The target is a DUF4916 domain-containing protein from Aeromicrobium piscarium, with this sequence: MSPSSSPKWASETVTLLSAADWRWAQDHLPILCVDVLPIATIDGQRHIGLIEREHPEGTMVWCHLGGRVWRGETIAEAIRRHLNETLSGAEVHVPDEPQPQLVMQWFPERRDGLTHSGVDPRKHAVALCFVLPVAPAACVSDGGEGLKFRWFAAGDEKRVPLWRGTDSMIDALAL

The starting design is a 65-residue minibinder: MSDDLAGITDEQLEAYFENFLSRARGLEDRADRTFNIEKSDAYYERVDALTEGFQQFAARVEAAR

Predicted starting complex, target first:
């Protein structure tokens, strides 16, 4: 059997960004992200799924799901990866070519004059935002950093601290 | 493993690569989830170490063939 292509390890190792290259990218380029708000109906009432994250100042806040799109991923693949990594075992239907309901931007510092923006001190991100129905899922599995997933009945998220911009996302999506 | 570098097949090396890649990607995801820049940098230093280790291993396998 003739080898028909280069081994994966010969070509794909170079697509991982080193620490320095990733820092360079965050400092010089807008980073494409997918941001996701899972929804579910529980006891006849809409719920929004959020994860608890550590704010840079050391406090805990609730945030949407998501993160960067890797080079070579489709948008659907990135959504599935982030959901799978955050909501272990969740059953989610993601269309092959999903269209975002909202585009948000995340800046290292607050930007006045924008309503569809948030703050991420690490980078400038352009995020494609999706609302996705999710069957109530197994608990978020993250063994070390204290991430917790929780369903909030619509409106209850206003009673907890939210990541700056997650509130804008929820409002813009009329949830 | 060191004794058998010449015997490592391309299929086995690909399996080692998949394991390395899975581990490196997991560390990238952890780095991306923390907003603490120092913790994020520490995760990326581990990614760099895994990458260098795999590259050196793969180079030794090729040299032994």
């Amino acid at each position: 059997m003739s080898p028909s292509s280069s081994p994966k390890w010969a070509s794909e190792t170079v697509t991982l960004l080193s620490a320095a290259d990733w820092r360079w990218a965050q400092d010089h380029l807008p980073i494409l992200c997918v941001d996701v708000l899972p929804i579910a109906t529980i006891d006849g009432q809409r719920h929004i799924g959020l994860i608890e994250r550590e704010h840079p100042e050391g406090t805990m806040v609730w945030c949407h799901l998501g993160g960067r799109v890797w080079r070579g991923e489709t948008i659907a693949e990135a959504i599935r990866r982030h959901l799978n990594e955050t909501l272990s075992g969740a059953e989610v239907h993601v269309p092959d070519e999903p269209q975002p309901q909202l585009v948000m931007q995340w800046f290292p510092e607050r930007r006045d004059g924008l309503t569809h923006s948030g703050v991420d001190p690490r980078k400038h991100a352009v995020a494609l935002c999706f609302v996705l129905p999710v069957a109530p899922a197994a608990c978020v599995s993250d063994g070390g950093e204290g991430l917790k997933f929780r369903w909030f009945a619509a409106g209850d998220e206003k009673r907890v601290p939210l990541w700056r911009g997650t509130d804008s996302m929820i409002d813009a999506l009329a949830l | 493993m060191s004794d058998d570098l010449a015997g490592i097949t391309d299929e086995q090396l690909e399996a080692y690569f998949e394991n390395f890649l899975s581990r490196a990607r997991g560390l990238e995801d952890r780095a991306d989830r923390t907003f603490n820049i120092e913790k994020s940098d520490a995760y990326y230093e581990r990614v760099d170490a895994l990458t260098e280790g795999f590259q050196q291993f793969a180079a030794r396998v090729e040299a032994a063939r």

The site on the target mixes nonpolar residues, such as W9, W22, P56, W70 and W163, with charged ones, such as K8, R53, E54, R68, E85 and E145. All the structures and binding effects described here come from computational prediction, not from measurement at the bench. Each trial alters the working design, the best one so far, and is compared with it. At first that is the starting design, which cannot be placed on the target with confidence.

Q: The first trial makes the replacements R30F and F35H in the binder. How does it fare?

A: It ranks lower and is set aside. Position 30 in the first helix loses its positive charge, and position 35 in the loop gets a smaller, more polar ring. Neither design has a reliable placement, so contacts cannot explain the difference.

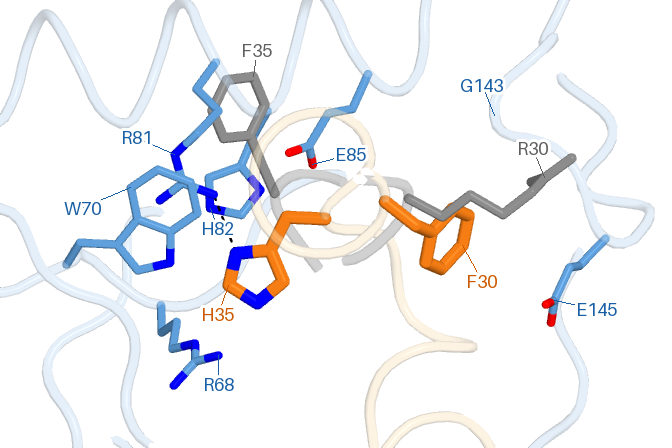
R30F and F35H near target R68, W70, E85 and E145, with the old binder overlaid on the new pose, old side chains in gray, new ones in orange and target residues in blue. Only one of the repeated predictions is pictured each time, with dashes for its possible hydrogen bonds; some don't hold up in repeat predictions, and the text doesn't count them.

Q: What do L13I and E14Q, side by side in the first helix, do?

A: The pair is predicted to be neutral, and the starting design stays. Rearranging a nonpolar side chain and removing a negative charge leave the binder's position as uncertain as before.

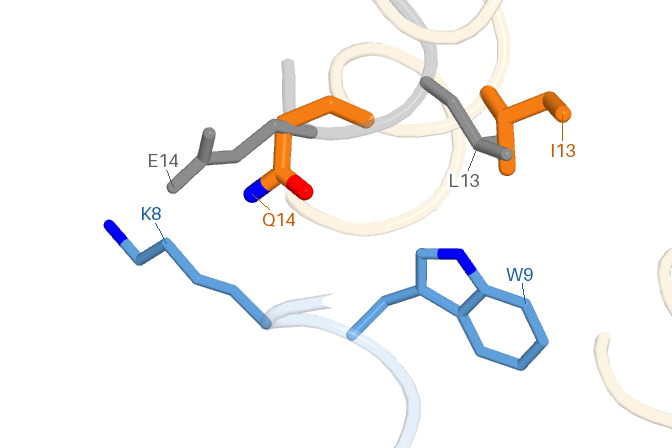
L13I and E14Q beside target K8 and W9.

Q: What about F17W together with E28P?

A: Predicted affinity is lower, so neither is kept. There are still no trustworthy contacts to compare. Proline lacks the backbone hydrogen that a helix relies on and may disturb the first helix, but the larger ring at 17 could also contribute.

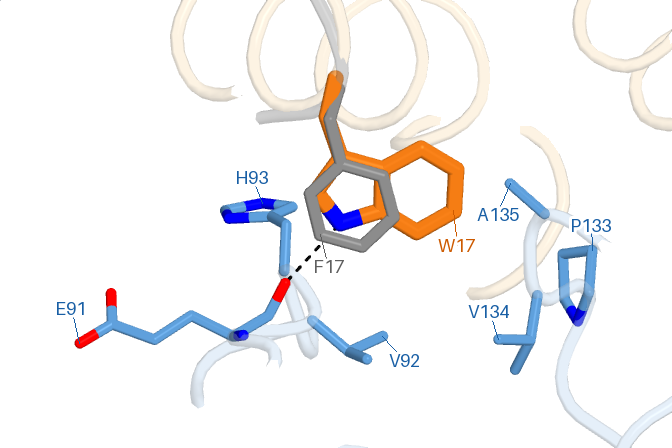
F17W near target E91, H93 and P133, with the old binder overlaid on the new pose.

Q: What happens when R30E alone reverses a charge?

A: The modelled interface improves, and this becomes the working design. The binder now takes a defined position, with its E30 just brushing target E145. A glancing contact between two acids hardly explains the gain. One possibility is that a more negative binder suits a site with several arginines.

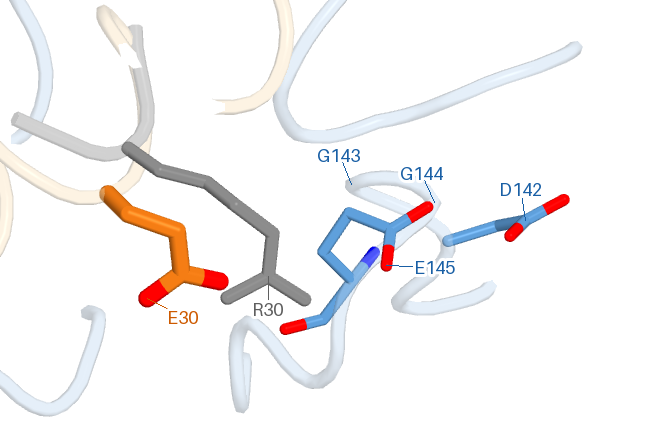
R30E beside the target stretch from D142 to E145.

Q: How does the second helix respond to Y44W?

A: The replacement is predicted to be strongly deleterious, and tyrosine stays. Binder Y44 rests against target A19 and W22 and hydrogen-bonds to W22 and R68, whereas with tryptophan the binder has no dependable placement. The double ring is probably too bulky for this spot, and it also gives up the tyrosine hydroxyl.

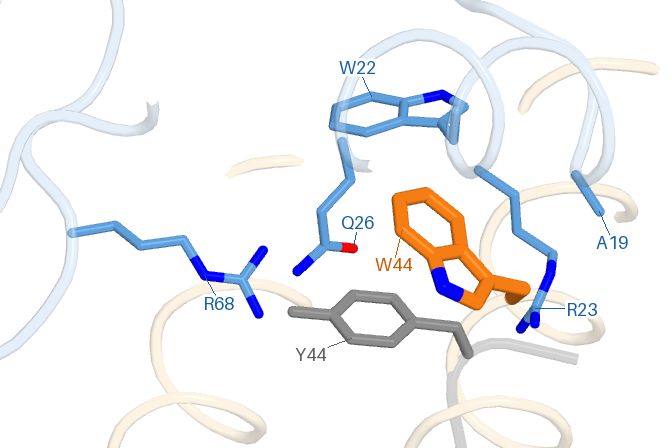
Y44W among target A19, W22, R23 and R68.

Q: What comes of combining E30K, N36P and Y44F?

A: The variant ranks far lower and is dropped. In the working design, N36 lies against target P56 and hydrogen-bonds to its backbone, which a proline side chain cannot do. Phenylalanine removes the hydrogen-bonding group of binder Y44, and lysine returns a positive charge to position 30. Any of these could explain why the pose becomes uncertain.

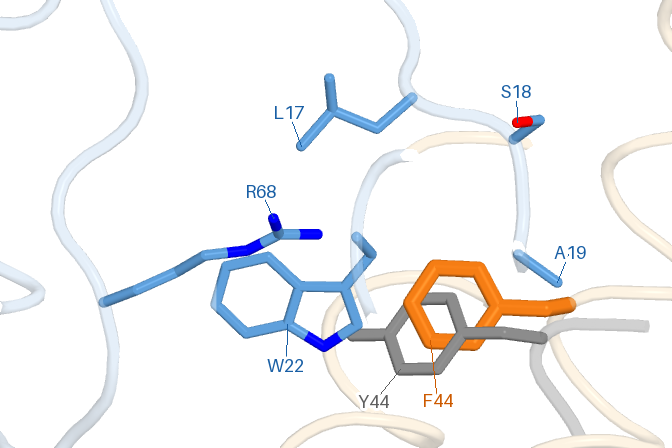
Y44F near target A19, W22 and R68.

Q: Where do D29P and E30V lead?

A: Predicted affinity is much lower, and the working design stands. Binder D29 sits against target E85 and binder E30 grazes target E145, but the variant cannot be placed reliably. Removing D29 should ease repulsion from E85, so any such relief seems outweighed by a proline in the helix, the loss of E30, or both.

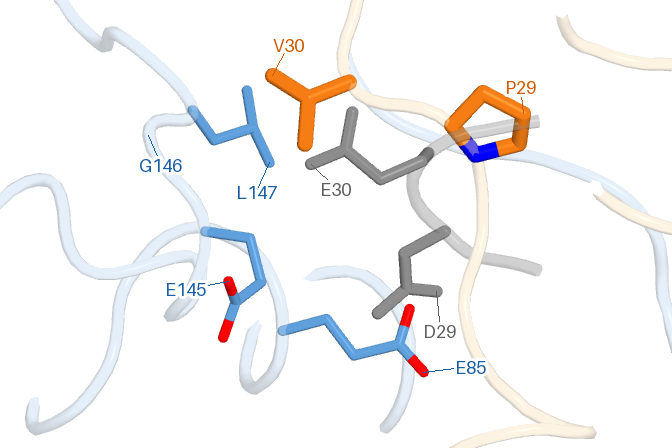
D29P and E30V near target E85, E145 and L147, with the variant overlaid on the earlier pose.

Q: And what of D29N with Q55K?

A: The modelled interface improves greatly, and both replacements join R30E in the working design. Binder N29 still lies against target E85, but without aspartate's negative charge. Position 55 only skims target T13, before and after. Keeping the shape while removing a repulsion is the likelier explanation, although the trial does not separate the two replacements.

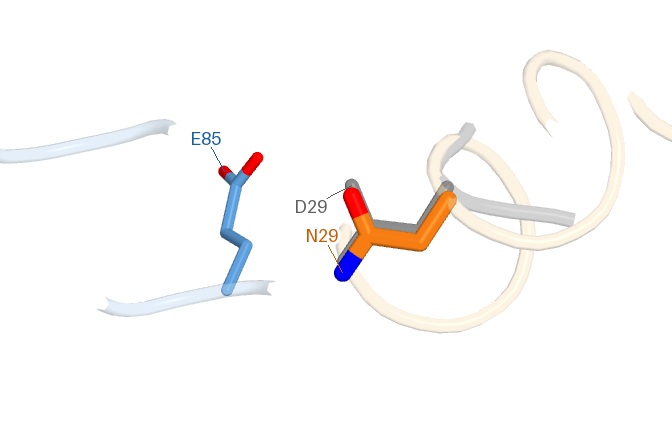
D29N beside target E85.

Q: How do F17Y, R25K and S40G act together?

A: They are predicted to be highly deleterious and are discarded. In the working design, F17 nestles among target K8, W9, E12 and T13, R25 lies along target L16 and W70, and S40 lightly touches target R122. The variant has no clear pose. An added hydroxyl, the loss of arginine's flat end group and a helix-loosening glycine are all possible causes.

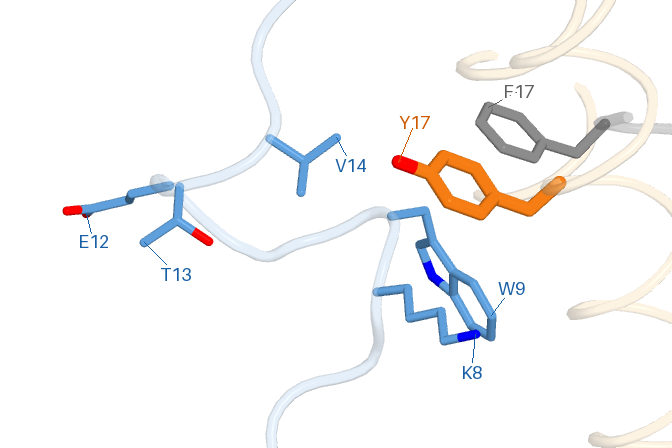
F17Y among target K8, W9, E12 and T13.

Q: What is the effect of L13W and N36L?

A: The modelled interface deteriorates sharply, so neither is carried forward. Binder L13 meets target W9, and binder N36 hydrogen-bonds to the backbone of target P56. Tryptophan may crowd the first contact, and a leucine side chain cannot make the second. The variant's placement is too uncertain to show which matters.

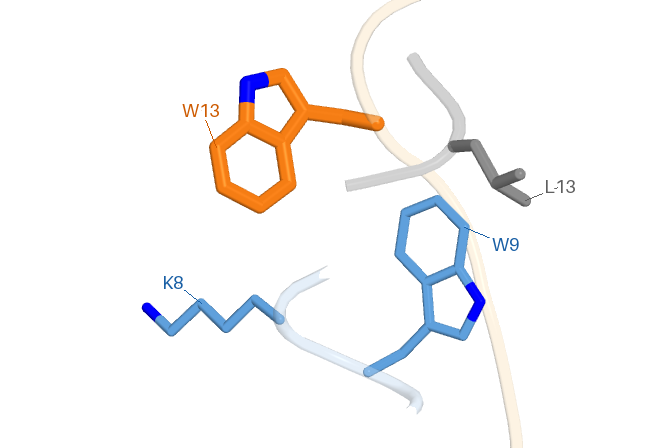
L13W near target K8 and W9, with the variant overlaid on the earlier pose.

Q: Suppose the binder receives N29D, F35Y and K39R. What follows?

A: It ranks far below the working design, which is retained. Binder F35 is surrounded by target residues including P56, C63, P121 and W163, and binder K39 forms a salt bridge with target E54. The variant no longer settles into a defined position. A hydroxyl may be unwelcome in that largely nonpolar pocket, and D29 restores the acid that sat beside target E85. Arginine keeps the charge at 39, though its different shape could matter too.

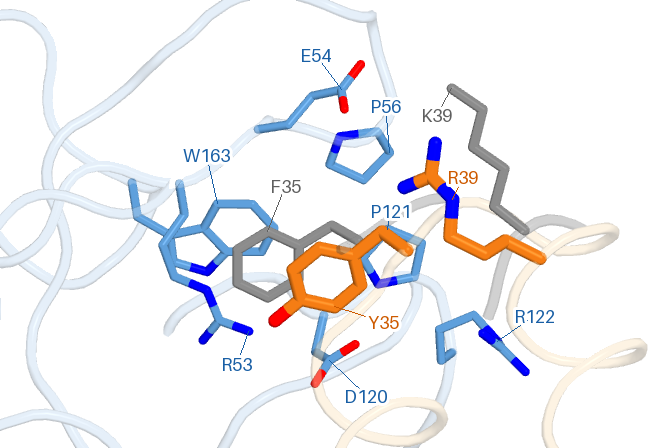
F35Y and K39R among target E54, P56, P121 and W163.

Q: What results from F17E, R25I and Y44M?

A: Predicted affinity is about the same, and the set is not adopted. Binder E17 keeps only a faint contact with target T13 in place of the broad packing of F17. Position 25 shifts from target L16 and W70 to W70 and R81, while M44 still covers target A19 and W22 without tyrosine's hydrogen bond. Among other changes, binder E28 gains contacts with target R68 and W70, and binder E18 loses its salt bridge to target K8. Gains and losses may cancel.

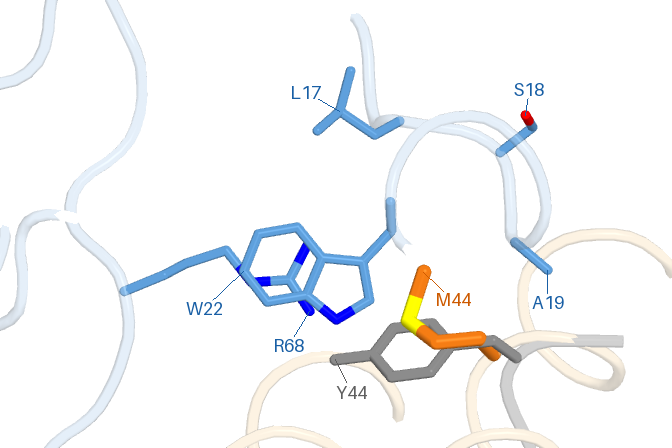
Y44M near target A19, W22 and R68.

Q: What do L13M, F17L and R33S do to the working design?

A: The variant ranks far lower and is not kept. Binder L13 and F17 both contact target W9, and binder R33 shares a backbone hydrogen bond with target E54. Serine could in principle keep that bond, so the contacts do not single out a cause for the loss of a reliable pose.

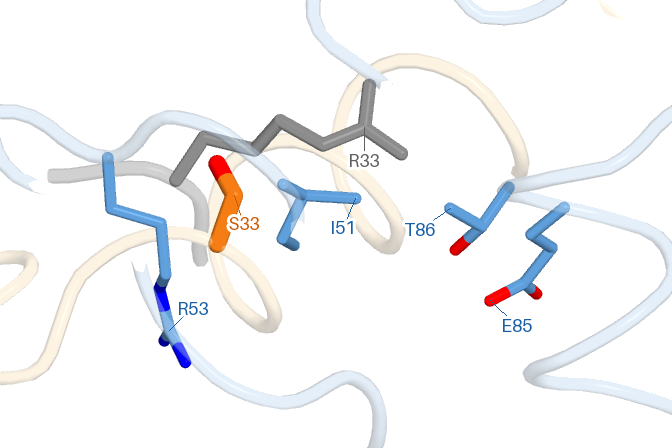
R33S near target I51, R53 and E85, with the variant overlaid on the earlier pose.

Q: What if R25I and Y44M come with E14D?

A: This combination is predicted to be beneficial, and all three enter the working design. Binder I25 again meets target W70 and R81, and M44 meets target A19 and W22, so nonpolar side chains may suit both tryptophans. Binder E28 again reaches target R68 and hydrogen-bonds to W70. There are losses too: position 14 trades its salt bridge with target K8 for light contact with K8 and W9, and binder F20 leaves target L16. The difference from the earlier trial of F17E, R25I and Y44M lies in keeping F17, introducing D14, or both.

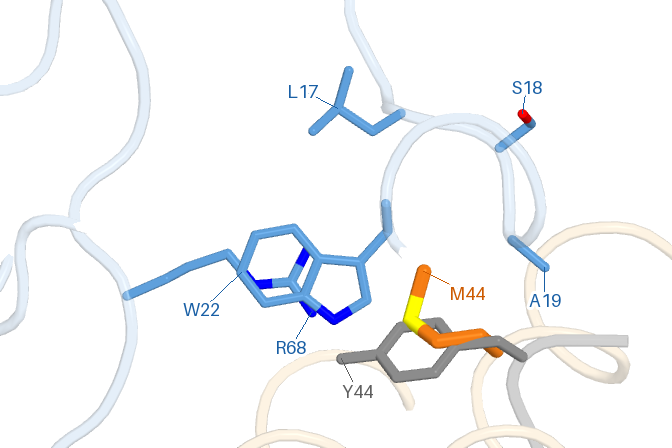
Y44M, made alongside E14D and R25I, near target A19, W22 and R68.

Q: What does E18D do on its own?

A: It is predicted to be neutral, and E18 stays. The shorter acid keeps the salt bridge with target K8, which suggests that either length can reach.

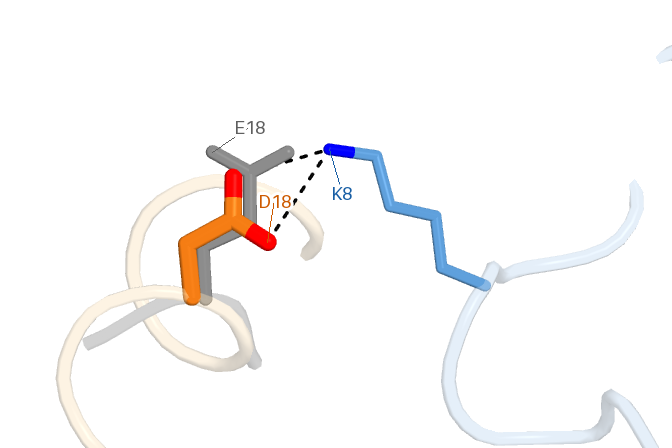
E18D beside target K8.

Q: And E18D paired with T51V?

A: Predicted affinity is far lower, and the pair is dropped. The pose becomes uncertain. Since E18D alone is neutral, T51V or the combination seems responsible, yet binder T51 has no consistent target contact that would explain it.

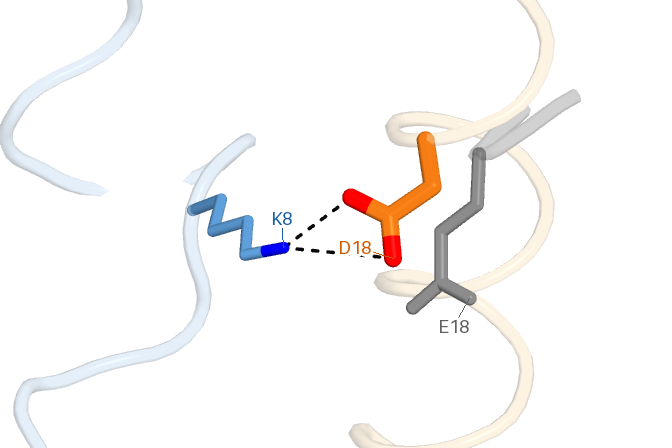
E18D, made alongside T51V, beside target K8.

Q: How does T51V fare with I37E?

A: The modelled interface deteriorates, leaving the working design unchanged. Binder I37 rests on target P121 and R122, whereas E37 loses that packing and comes near the like charge of target D27, a plausible penalty. Binder V51 only grazes target T13 and L16 but may share the blame.

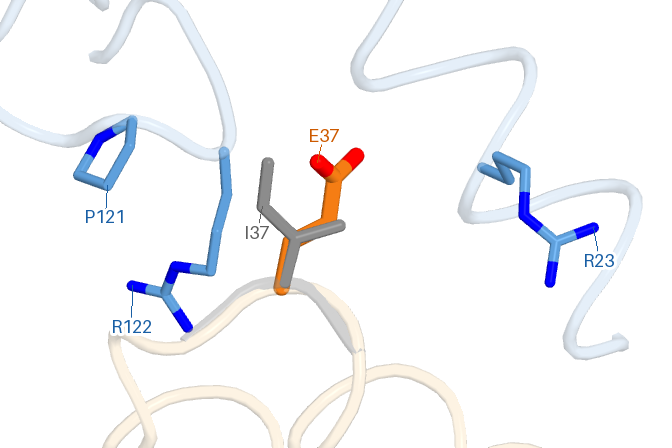
I37E near target R23, P121 and R122.

Q: What happens with F20L, M44F and R65H?

A: The variant ranks far lower and is set aside. Binder F44 touches target A19 and W22 as methionine does, and positions 20 and 65 have no lasting target contact in either design. Elsewhere, binder F17, N29 and E30 lose contacts with target K8, R81 and R53, respectively. A rigid ring at 44 or altered packing within the binder may shift the helices.

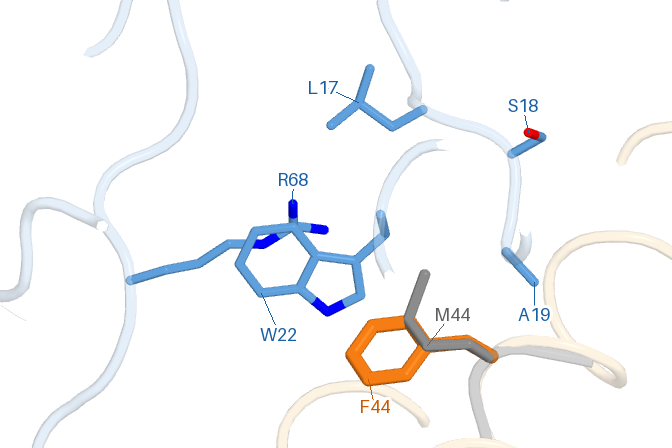
M44F near target A19, W22 and R68.

The best design overall carries E14D, R25I, D29N, R30E, Y44M and Q55K, ranks far higher than the start and has a confidently predicted interface: MSDDLAGITDEQLDAYFENFLSRAIGLENEADRTFNIEKSDAYMERVDALTEGFKQFAARVEAAR

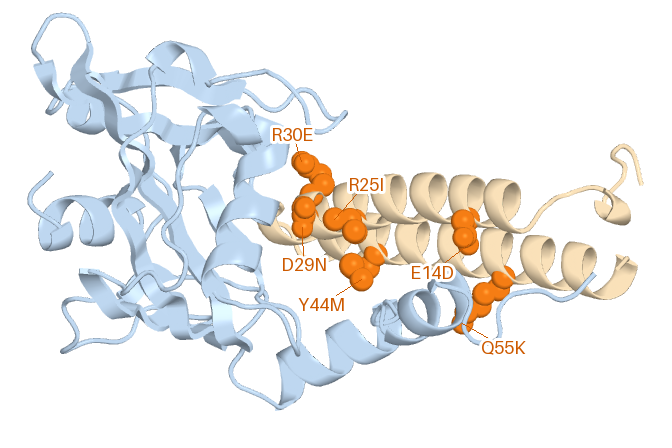
The whole final complex, with the target in pale blue, the binder in pale orange and side chains that differ from the start as orange spheres.

The predictions favor a binder that covers this target's tryptophans and prolines with nonpolar side chains. Binder L13, F17, F54 and A58 gather around target W9, I25 meets target W70, and M44 meets target A19 and W22. Binder F35 fits against target P56, C63 and W163, with I37 on target P121.

Around these patches, the predictions favor matched charges: binder acids at 18, 30 and 41 for target K8, R53 and R23, acids at 28 and 32 for target R68, and basic residues at 33, 39 and 46 for target E85, E54 and E145. At binder position 29, they favor a neutral amide that can hydrogen-bond to target R81.

The clearest thing to avoid is tryptophan at binder position 44. On the weaker evidence of combined replacements, the predictions also disfavor acids at 29 and 37, more polar rings at 35, valine at 51 and proline at 28, 29 or 36.